The surface covered by this binder lay on a secreted protein/lipoprotein from Frankiaceae, where helices and their adjoining loops presented a patch of tyrosines and leucines together with polar and positively charged side chains. All structures and binding outcomes described here were computed, and none was measured.

The target had this sequence: MAPVGAATLAAYRGMWEDWVALAATGDYQNPRLANHASGRALSLIYKAIYKDRAAGLHSEGRPVLSPKIVAMTPESSPDRATVSDCVDTSPWVSVRSTGERQADSPSGRHAVQALAVLGNGMWKVDQLVIQDLGTC

The starting minibinder, 69 residues long, had this one: SILEKLFEELGGIAPEEDIEFIYEQFERLRNAPEEEAERALALFIAMTGASPETEAFLRGFLEEVRAEN

The two are predicted to dock like this:
Amino acid sequence: MAPVGAATLAAYRGMWEDWVALAATGDYQNPRLANHASGRALSLIYKAIYKDRAAGLHSEGRPVLSPKIVAMTPESSPDRATVSDCVDTSPWVSVRSTGERQADSPSGRHAVQALAVLGNGMWKVDQLVIQDLGTC
Amino acid sequence: SILEKLFEELGGIAPEEDIEFIYEQFERLRNAPEEEAERALALFIAMTGASPETEAFLRGFLEEVRAEN
Repeated sequence: MAPVGAATLAAYRGMWEDWVALAATGDYQNPRLANHASGRALSLIYKAIYKDRAAGLHSEGRPVLSPKIVAMTPESSPDRATVSDCVDTSPWVSVRSTGERQADSPSGRHAVQALAVLGNGMWKVDQLVIQDLGTC
Repeated sequence: SILEKLFEELGGIAPEEDIEFIYEQFERLRNAPEEEAERALALFIAMTGASPETEAFLRGFLEEVRAEN
């Protein structure tokens, strides 16, 4: 895999790691959220953690990722990349602050598409689409 | 209104749902500690594409909302 592709996937995985870490504490305003995300992707993650926090929930565990780069443009000096993934959220669960698990929380595999963008020498996920359960 | 000003400046840059969400967050930040407001502002700037013009608008607007308190 070309070095630029490896950097892109590292940013994509880093976005999920940031999300997982901050969803565990409900710290939706931590600047770490923007380390690997911007634009619509950052908005999605912020809202997800905020909504859980408002409902008295936090997350435990982490999803299983299987990302692939679909395309990079322009070919000679890429500054945009499309990533496709099948994210399994089964090991990533919502939990009440008392430690009680949220009953009947749907989980499983979701098809994911991400647009990563290179800016100021850093790759970040700028757009993120997470499709419905069972789409992969 | 605050929401109308946000739509005027951010329309075409961010989707309506993000603009409305930012508005809700500005209302929550009226009385928040300065450190919390600054952290949230940095994230809102990053959500909207982080142009210097958008950054200046969001910073000034949040300062205005907090000054009304």

From the binder's second helix, D18 met target S43 and K47, while F21, Q25 and R28 lay along target Y46 and Y50. From its third helix, L43, F44 and M47 gathered around target Y46, and E36 and R39 reached target Q29 and P31. Binder P15 rested on target R40, and the backbone of binder A46 hydrogen-bonded to that of target G39. Each design was made from the running best and compared with it, and all mutations were in the binder.

With E36R, the modelled interface improved. The glutamate in the third helix had hydrogen-bonded to target Q29, whereas the arginine only grazed it. These contacts did not explain the gain, although the reversal of charge may have mattered. R36 was carried forward.

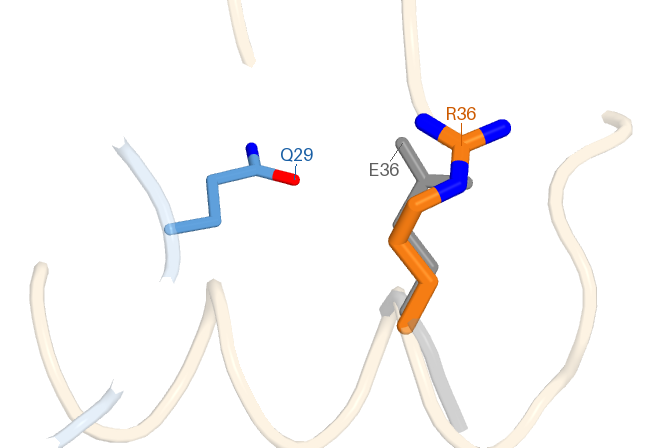
E36R is shown beside target Q29, with the old side chain in gray, the new one in orange and the target in blue. Throughout, dashed lines are the polar contacts of just the one model drawn; the text follows the consensus of the predictions, so the two can differ.

R39Y ranked far worse. The arginine, also in the third helix, had leaned against target P31, and the variant could not be placed reliably on the target. A flexible arginine may have followed this surface in a way that a rigid ring could not.

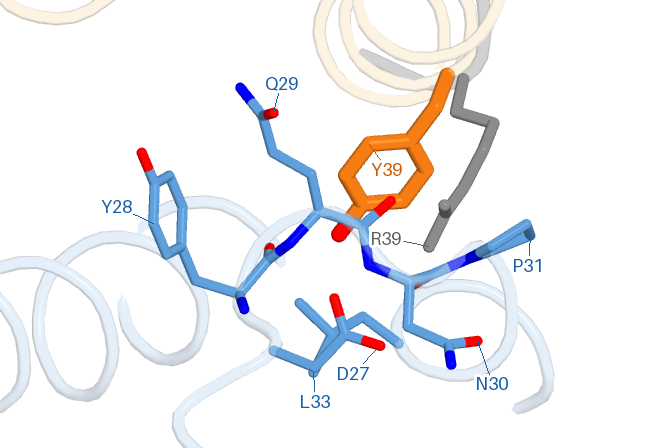
R39Y is overlaid on the earlier pose, near target D27 to P31 and L33.

Predicted affinity was much lower with M47D. The third-helix methionine had nestled against target L42, S43 and Y46, and no dependable binding arrangement emerged with aspartate. A short, charged side chain probably gave up nonpolar contact while being costly to remove from water.

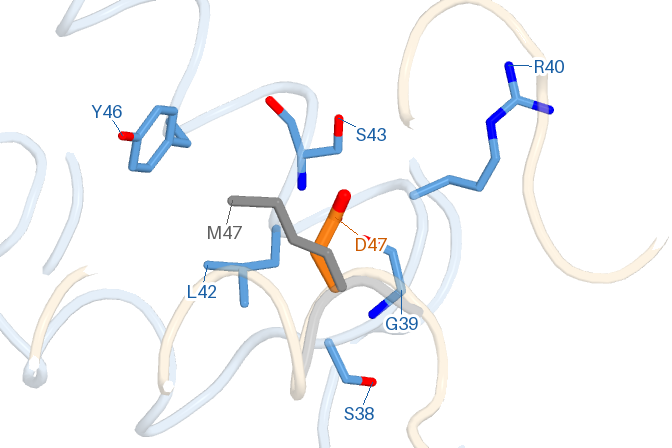
M47D is overlaid on the earlier pose, by target G39, L42, S43 and Y46.

F57R strengthened the modelled interaction. Neither side chain at this fourth-helix position kept contact with the target, but binder R36 now settled against target Q29. The benefit was presumably indirect, perhaps through the arrangement of the binder's helices. The running best now carried E36R and F57R.

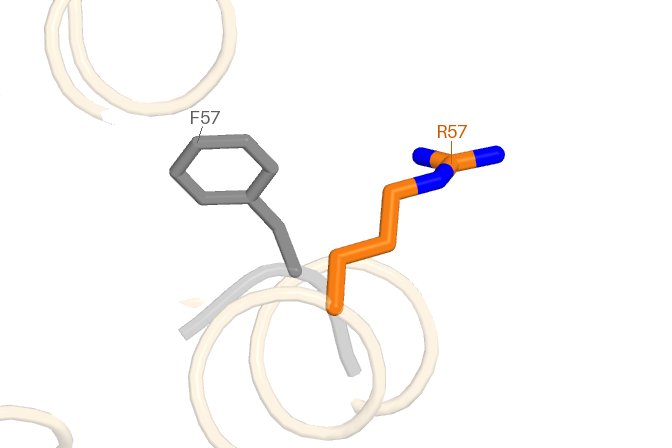
F57R is shown with no target residue close enough to draw.

The design with E9I ranked worse. This first-helix position had no lasting target contact before or after, yet binder R36 lost its packing against target Q29. Replacing a charge with a hydrophobic group may have unsettled the binder, though the contacts gave no direct cause.

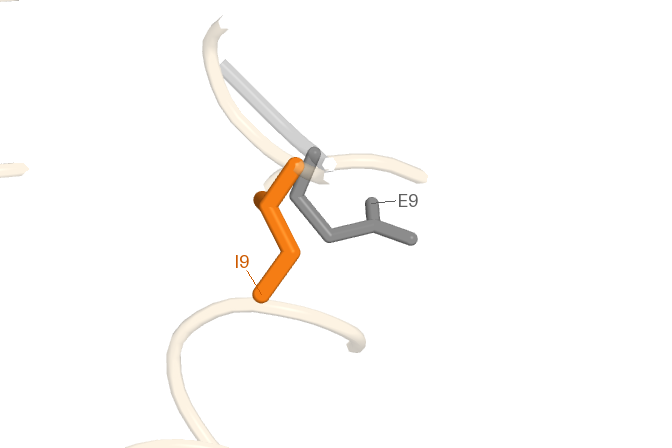
E9I appears without any nearby target residue.

E17Y lowered predicted affinity. The second-helix glutamate had brushed target R40 and K47, and the tyrosine made similarly faint contact with target G39 and R40. Elsewhere, binder P15 lost its packing on target R40, binder D18 its hydrogen bond to target S43, and binder R36 its packing on target Q29. The bulky ring may have nudged the whole binder out of position.

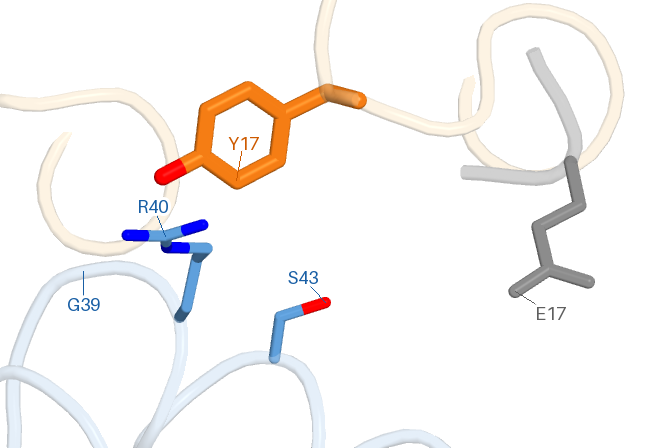
E17Y is shown near target G39, R40 and S43, with the old binder overlaid on the new pose.

The modelled interface deteriorated sharply with M47W. Where methionine had lain against target L42, S43 and Y46, tryptophan lay against S43, Y46 and K47, with a hydrogen bond to S43 and a backbone one to G39. However, neither it nor binder L43 now packed against target L42. The large ring probably disrupted a close nonpolar fit, and new hydrogen bonds did not make up for it.

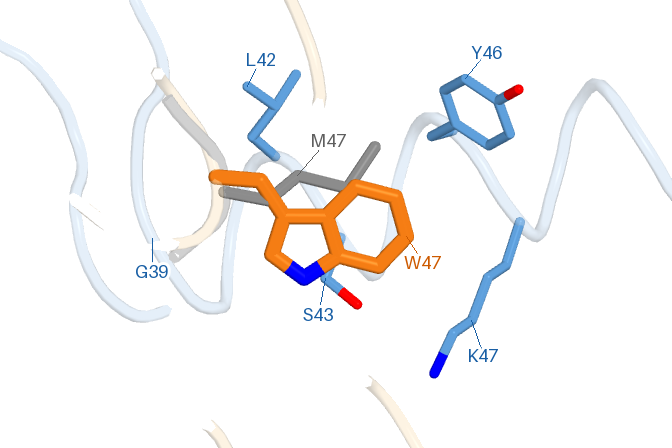
M47W is shown among target G39, L42, S43, Y46 and K47.

L29Q and L43K, made together, ranked far worse. Binder L29, in the second helix, had only skimmed target Q29, whereas binder L43 had fitted among target Q29, L33, L42 and Y46. The variant's position on the target was uncertain. Putting lysine's charge into that largely nonpolar site was the likelier cause, but this design could not separate the two mutations.

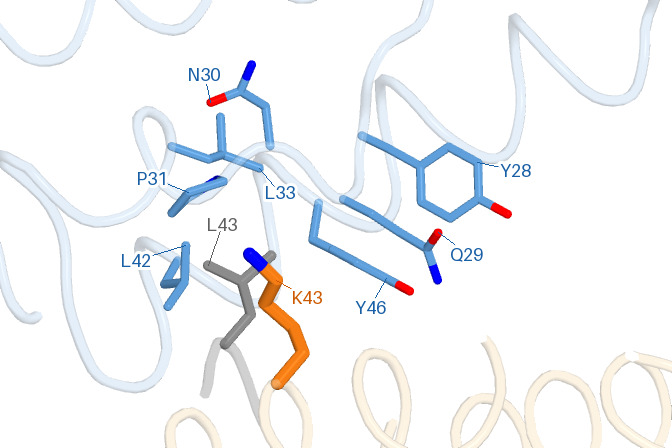
L43K is shown with target residues including Q29, L33, L42 and Y46.

R28I left predicted affinity essentially unchanged. In the running best, this second-helix arginine both hydrogen-bonded to target Y50 and rested against it. Isoleucine kept only the packing, which suggested that the hydrogen bond was dispensable or that nonpolar contact compensated. The mutation was not kept.

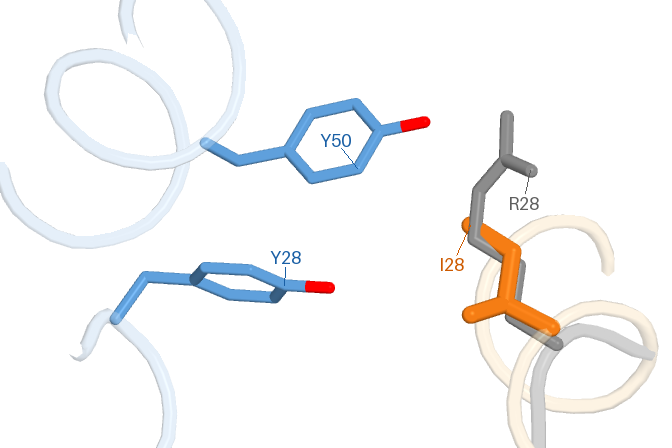
R28I is shown beside target Y28 and Y50.

F21D made the modelled interaction much weaker. The second-helix phenylalanine had sat against target Y46, K47 and Y50, and the variant yielded no trustworthy complex. Tyrosine rings and the hydrocarbon stem of a lysine suit an aromatic partner, a role that aspartate probably could not fill despite the nearby positive charge.

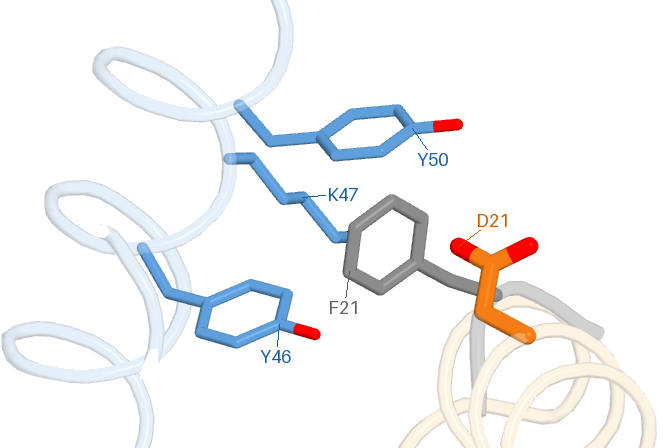
F21D is shown facing target Y46, K47 and Y50.

Predicted affinity was higher with I45V. Although it belonged to the third helix, this position made no consistent target contact as either residue. Valine is one carbon smaller and may have fitted better within the binder, but the contacts left the gain unexplained. V45 joined R36 and R57 in the running best.

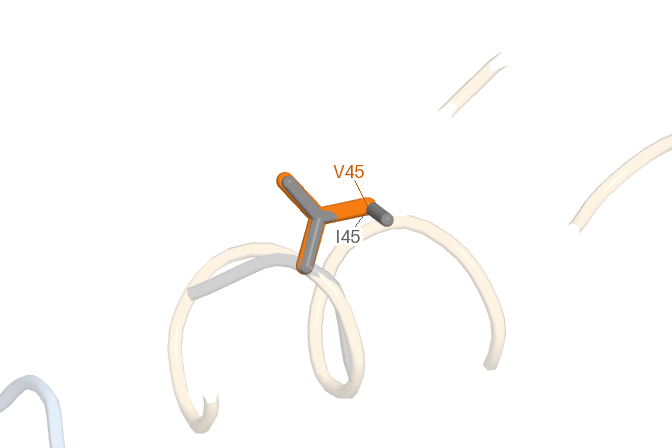
I45V is shown with no target residue within drawing range.

With R39F, the modelled interface deteriorated greatly. In place of arginine's contact with target P31, there was no well-defined placement of the binder. Since tyrosine had fared likewise, the difficulty probably lay in the ring or in losing arginine's charge and reach, rather than in tyrosine's hydroxyl.

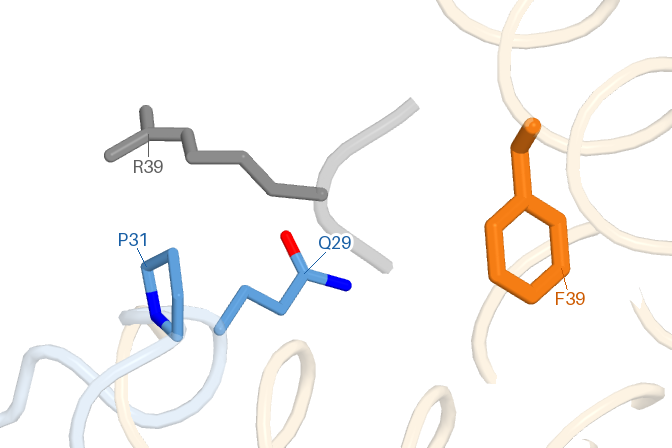
R39F is overlaid on the earlier pose, beside target Q29 and P31.

D18H ranked far worse. The second-helix aspartate had formed a hydrogen bond with target S43 and a salt bridge with target K47. Histidine merely rested against S43, and binder R36 no longer packed against target Q29. Being larger and mostly neutral, histidine was apparently a poor substitute for a carboxylate beside a lysine.

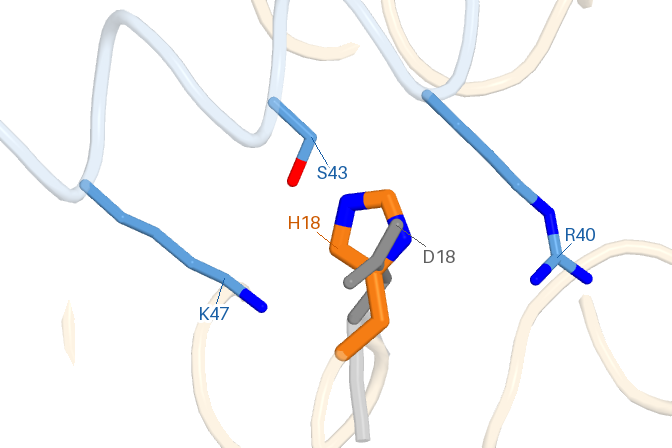
D18H is shown with target R40, S43 and K47.

Together, F7R and E17D improved the modelled interface. Position 7, in the first helix, had no stable target contact with either side chain. Binder E17 by now formed a salt bridge with target R40, and the shorter aspartate bridged to both R40 and K47. That pairing was a plausible source of the gain, although neither mutation was tested alone. Both entered the running best.

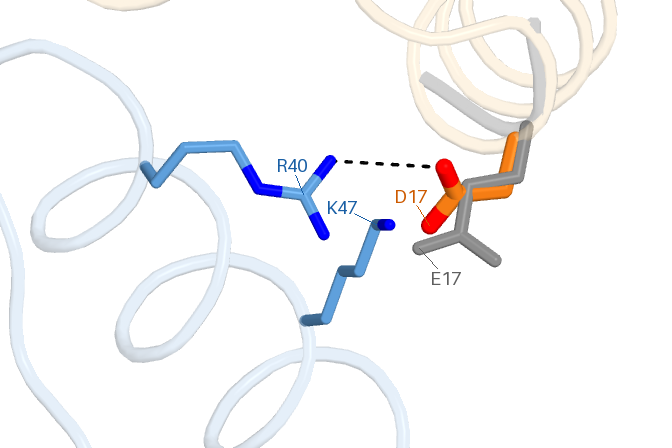
E17D is shown beside target R40 and K47.

The pair F21R and F44I gave much lower predicted affinity. Binder F21 had contacted target Y46, K47 and Y50, while binder F44 had met Y46 from the third helix. Without these rings, no reliable complex was predicted. Stripping target Y46 of aromatic partners was a likely cause, though each mutation's share was unknown.

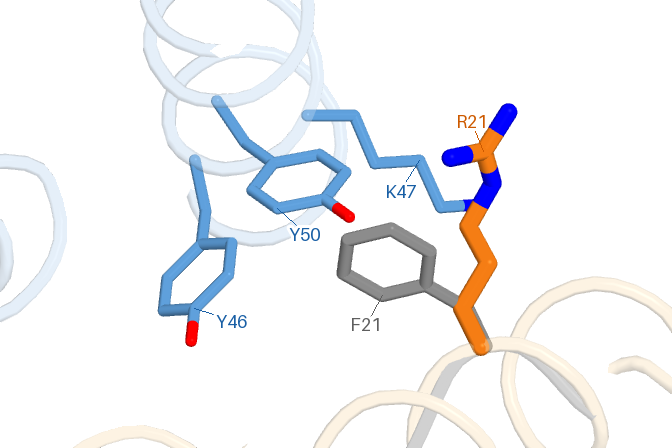
F21R is overlaid on the earlier pose, against target Y46, K47 and Y50.

The modelled interaction got weaker with L43V. Valine retained leucine's contacts with target L42 and Y46 but fell short of target Q29 and L33. Binder R39 gained a salt bridge to target D27, and binder M47 a backbone hydrogen bond to target G39, yet these apparently did not repay the loss of leucine's reach.

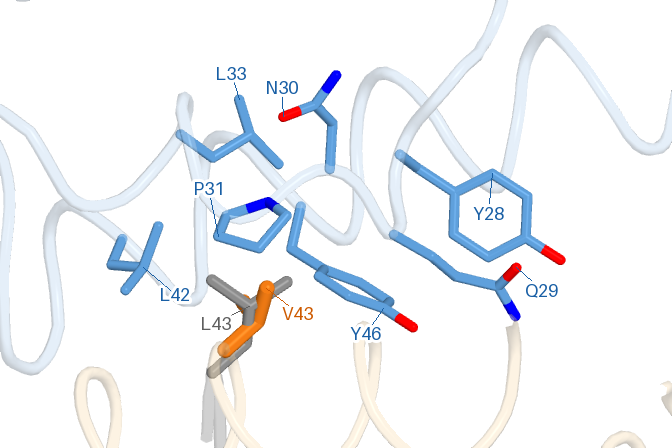
L43V is shown with target residues including Q29, L33, L42 and Y46.

The design carrying M47Y ranked far worse. Tyrosine kept methionine's contacts with target L42, S43 and Y46 and added G39, but binder Q25 lost its hydrogen bond to target Y46. Taken with the aspartate and tryptophan results, this suggested a site suited to a slim, flexible, nonpolar side chain.

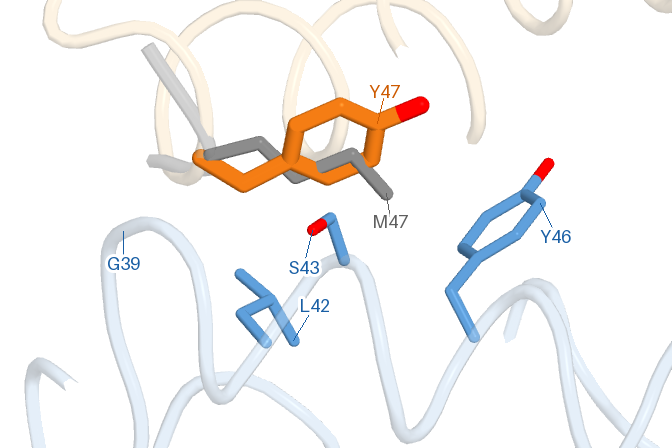
M47Y is shown among target G39, L42, S43 and Y46.

Combining D18Y with F21Y greatly weakened the modelled interaction. Binder D18 had been making salt bridges to target R40 and K47 and a hydrogen bond to S43, while binder F21 had lain against target Y46, K47 and Y50. The variant had no clear binding orientation. Losing the carboxylate may have been enough, as D18H suggested, but the added hydroxyl at position 21 could also have contributed.

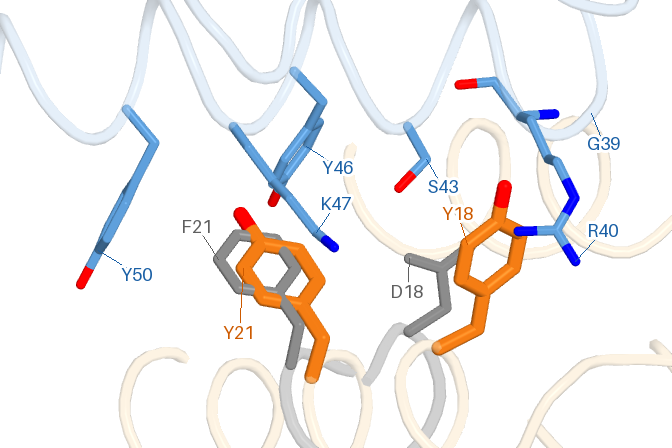
D18Y and F21Y are shown with target G39, R40, S43, Y46, K47 and Y50.

With L29N, predicted affinity was lower. Both leucine and asparagine made only glancing contact with target Q29, but binder R36 lost its packing there. Asparagine is polar and less favorable in helices, so it may have loosened the binder's own structure near the interface.

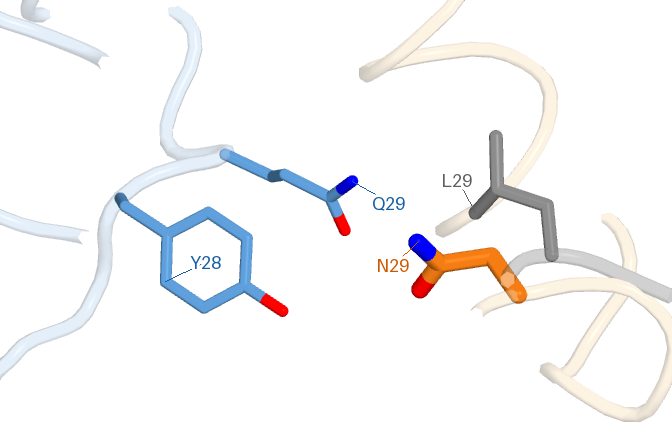
Binder mutation L29N is shown near target Y28 and Q29.

The best design overall carried F7R, E17D, E36R, I45V and F57R. It ranked far better than the start, and its interface was predicted with confidence.

Its sequence was: SILEKLREELGGIAPEDDIEFIYEQFERLRNAPEERAERALALFVAMTGASPETEARLRGFLEEVRAEN

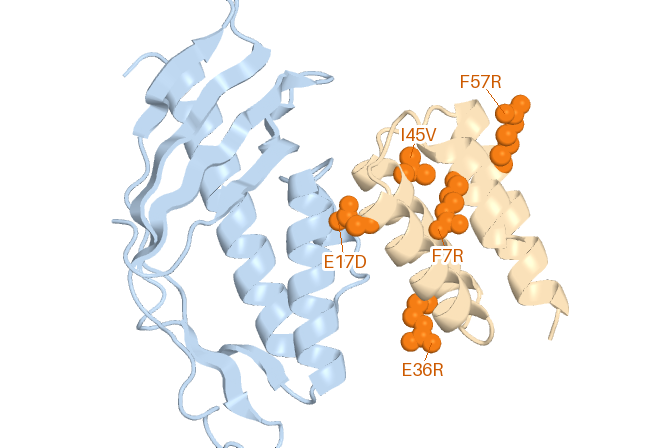
The whole final complex is shown with the target in pale blue, the binder in pale orange and the side chains that differ from the start as orange spheres.

The predictions favored a binder with a closely fitted nonpolar center: phenylalanine at position 21 against target Y46, K47 and Y50, leucine at 43 reaching target Q29, L33, L42 and Y46, and flexible methionine at 47 over target L42, S43 and Y46. Binder Q25 and F44 added contact with target Y46, though neither was varied alone. Beside this center, the models favored short acidic side chains facing target R40 and K47, clearly at binder position 18 and more tentatively at 17. Arginines at 36 and 39 were preferred against target Q29 and P31, while position 28 accepted either arginine or isoleucine against target Y50.

The predictions argued against charge in the nonpolar center, a shorter side chain at binder position 43, and rings at 17, 18, 39 or 47, even where a ring added contacts. Positions with little or no target contact also mattered: the models preferred valine at 45 and arginine at 57, and disfavored isoleucine at 9 and asparagine at 29.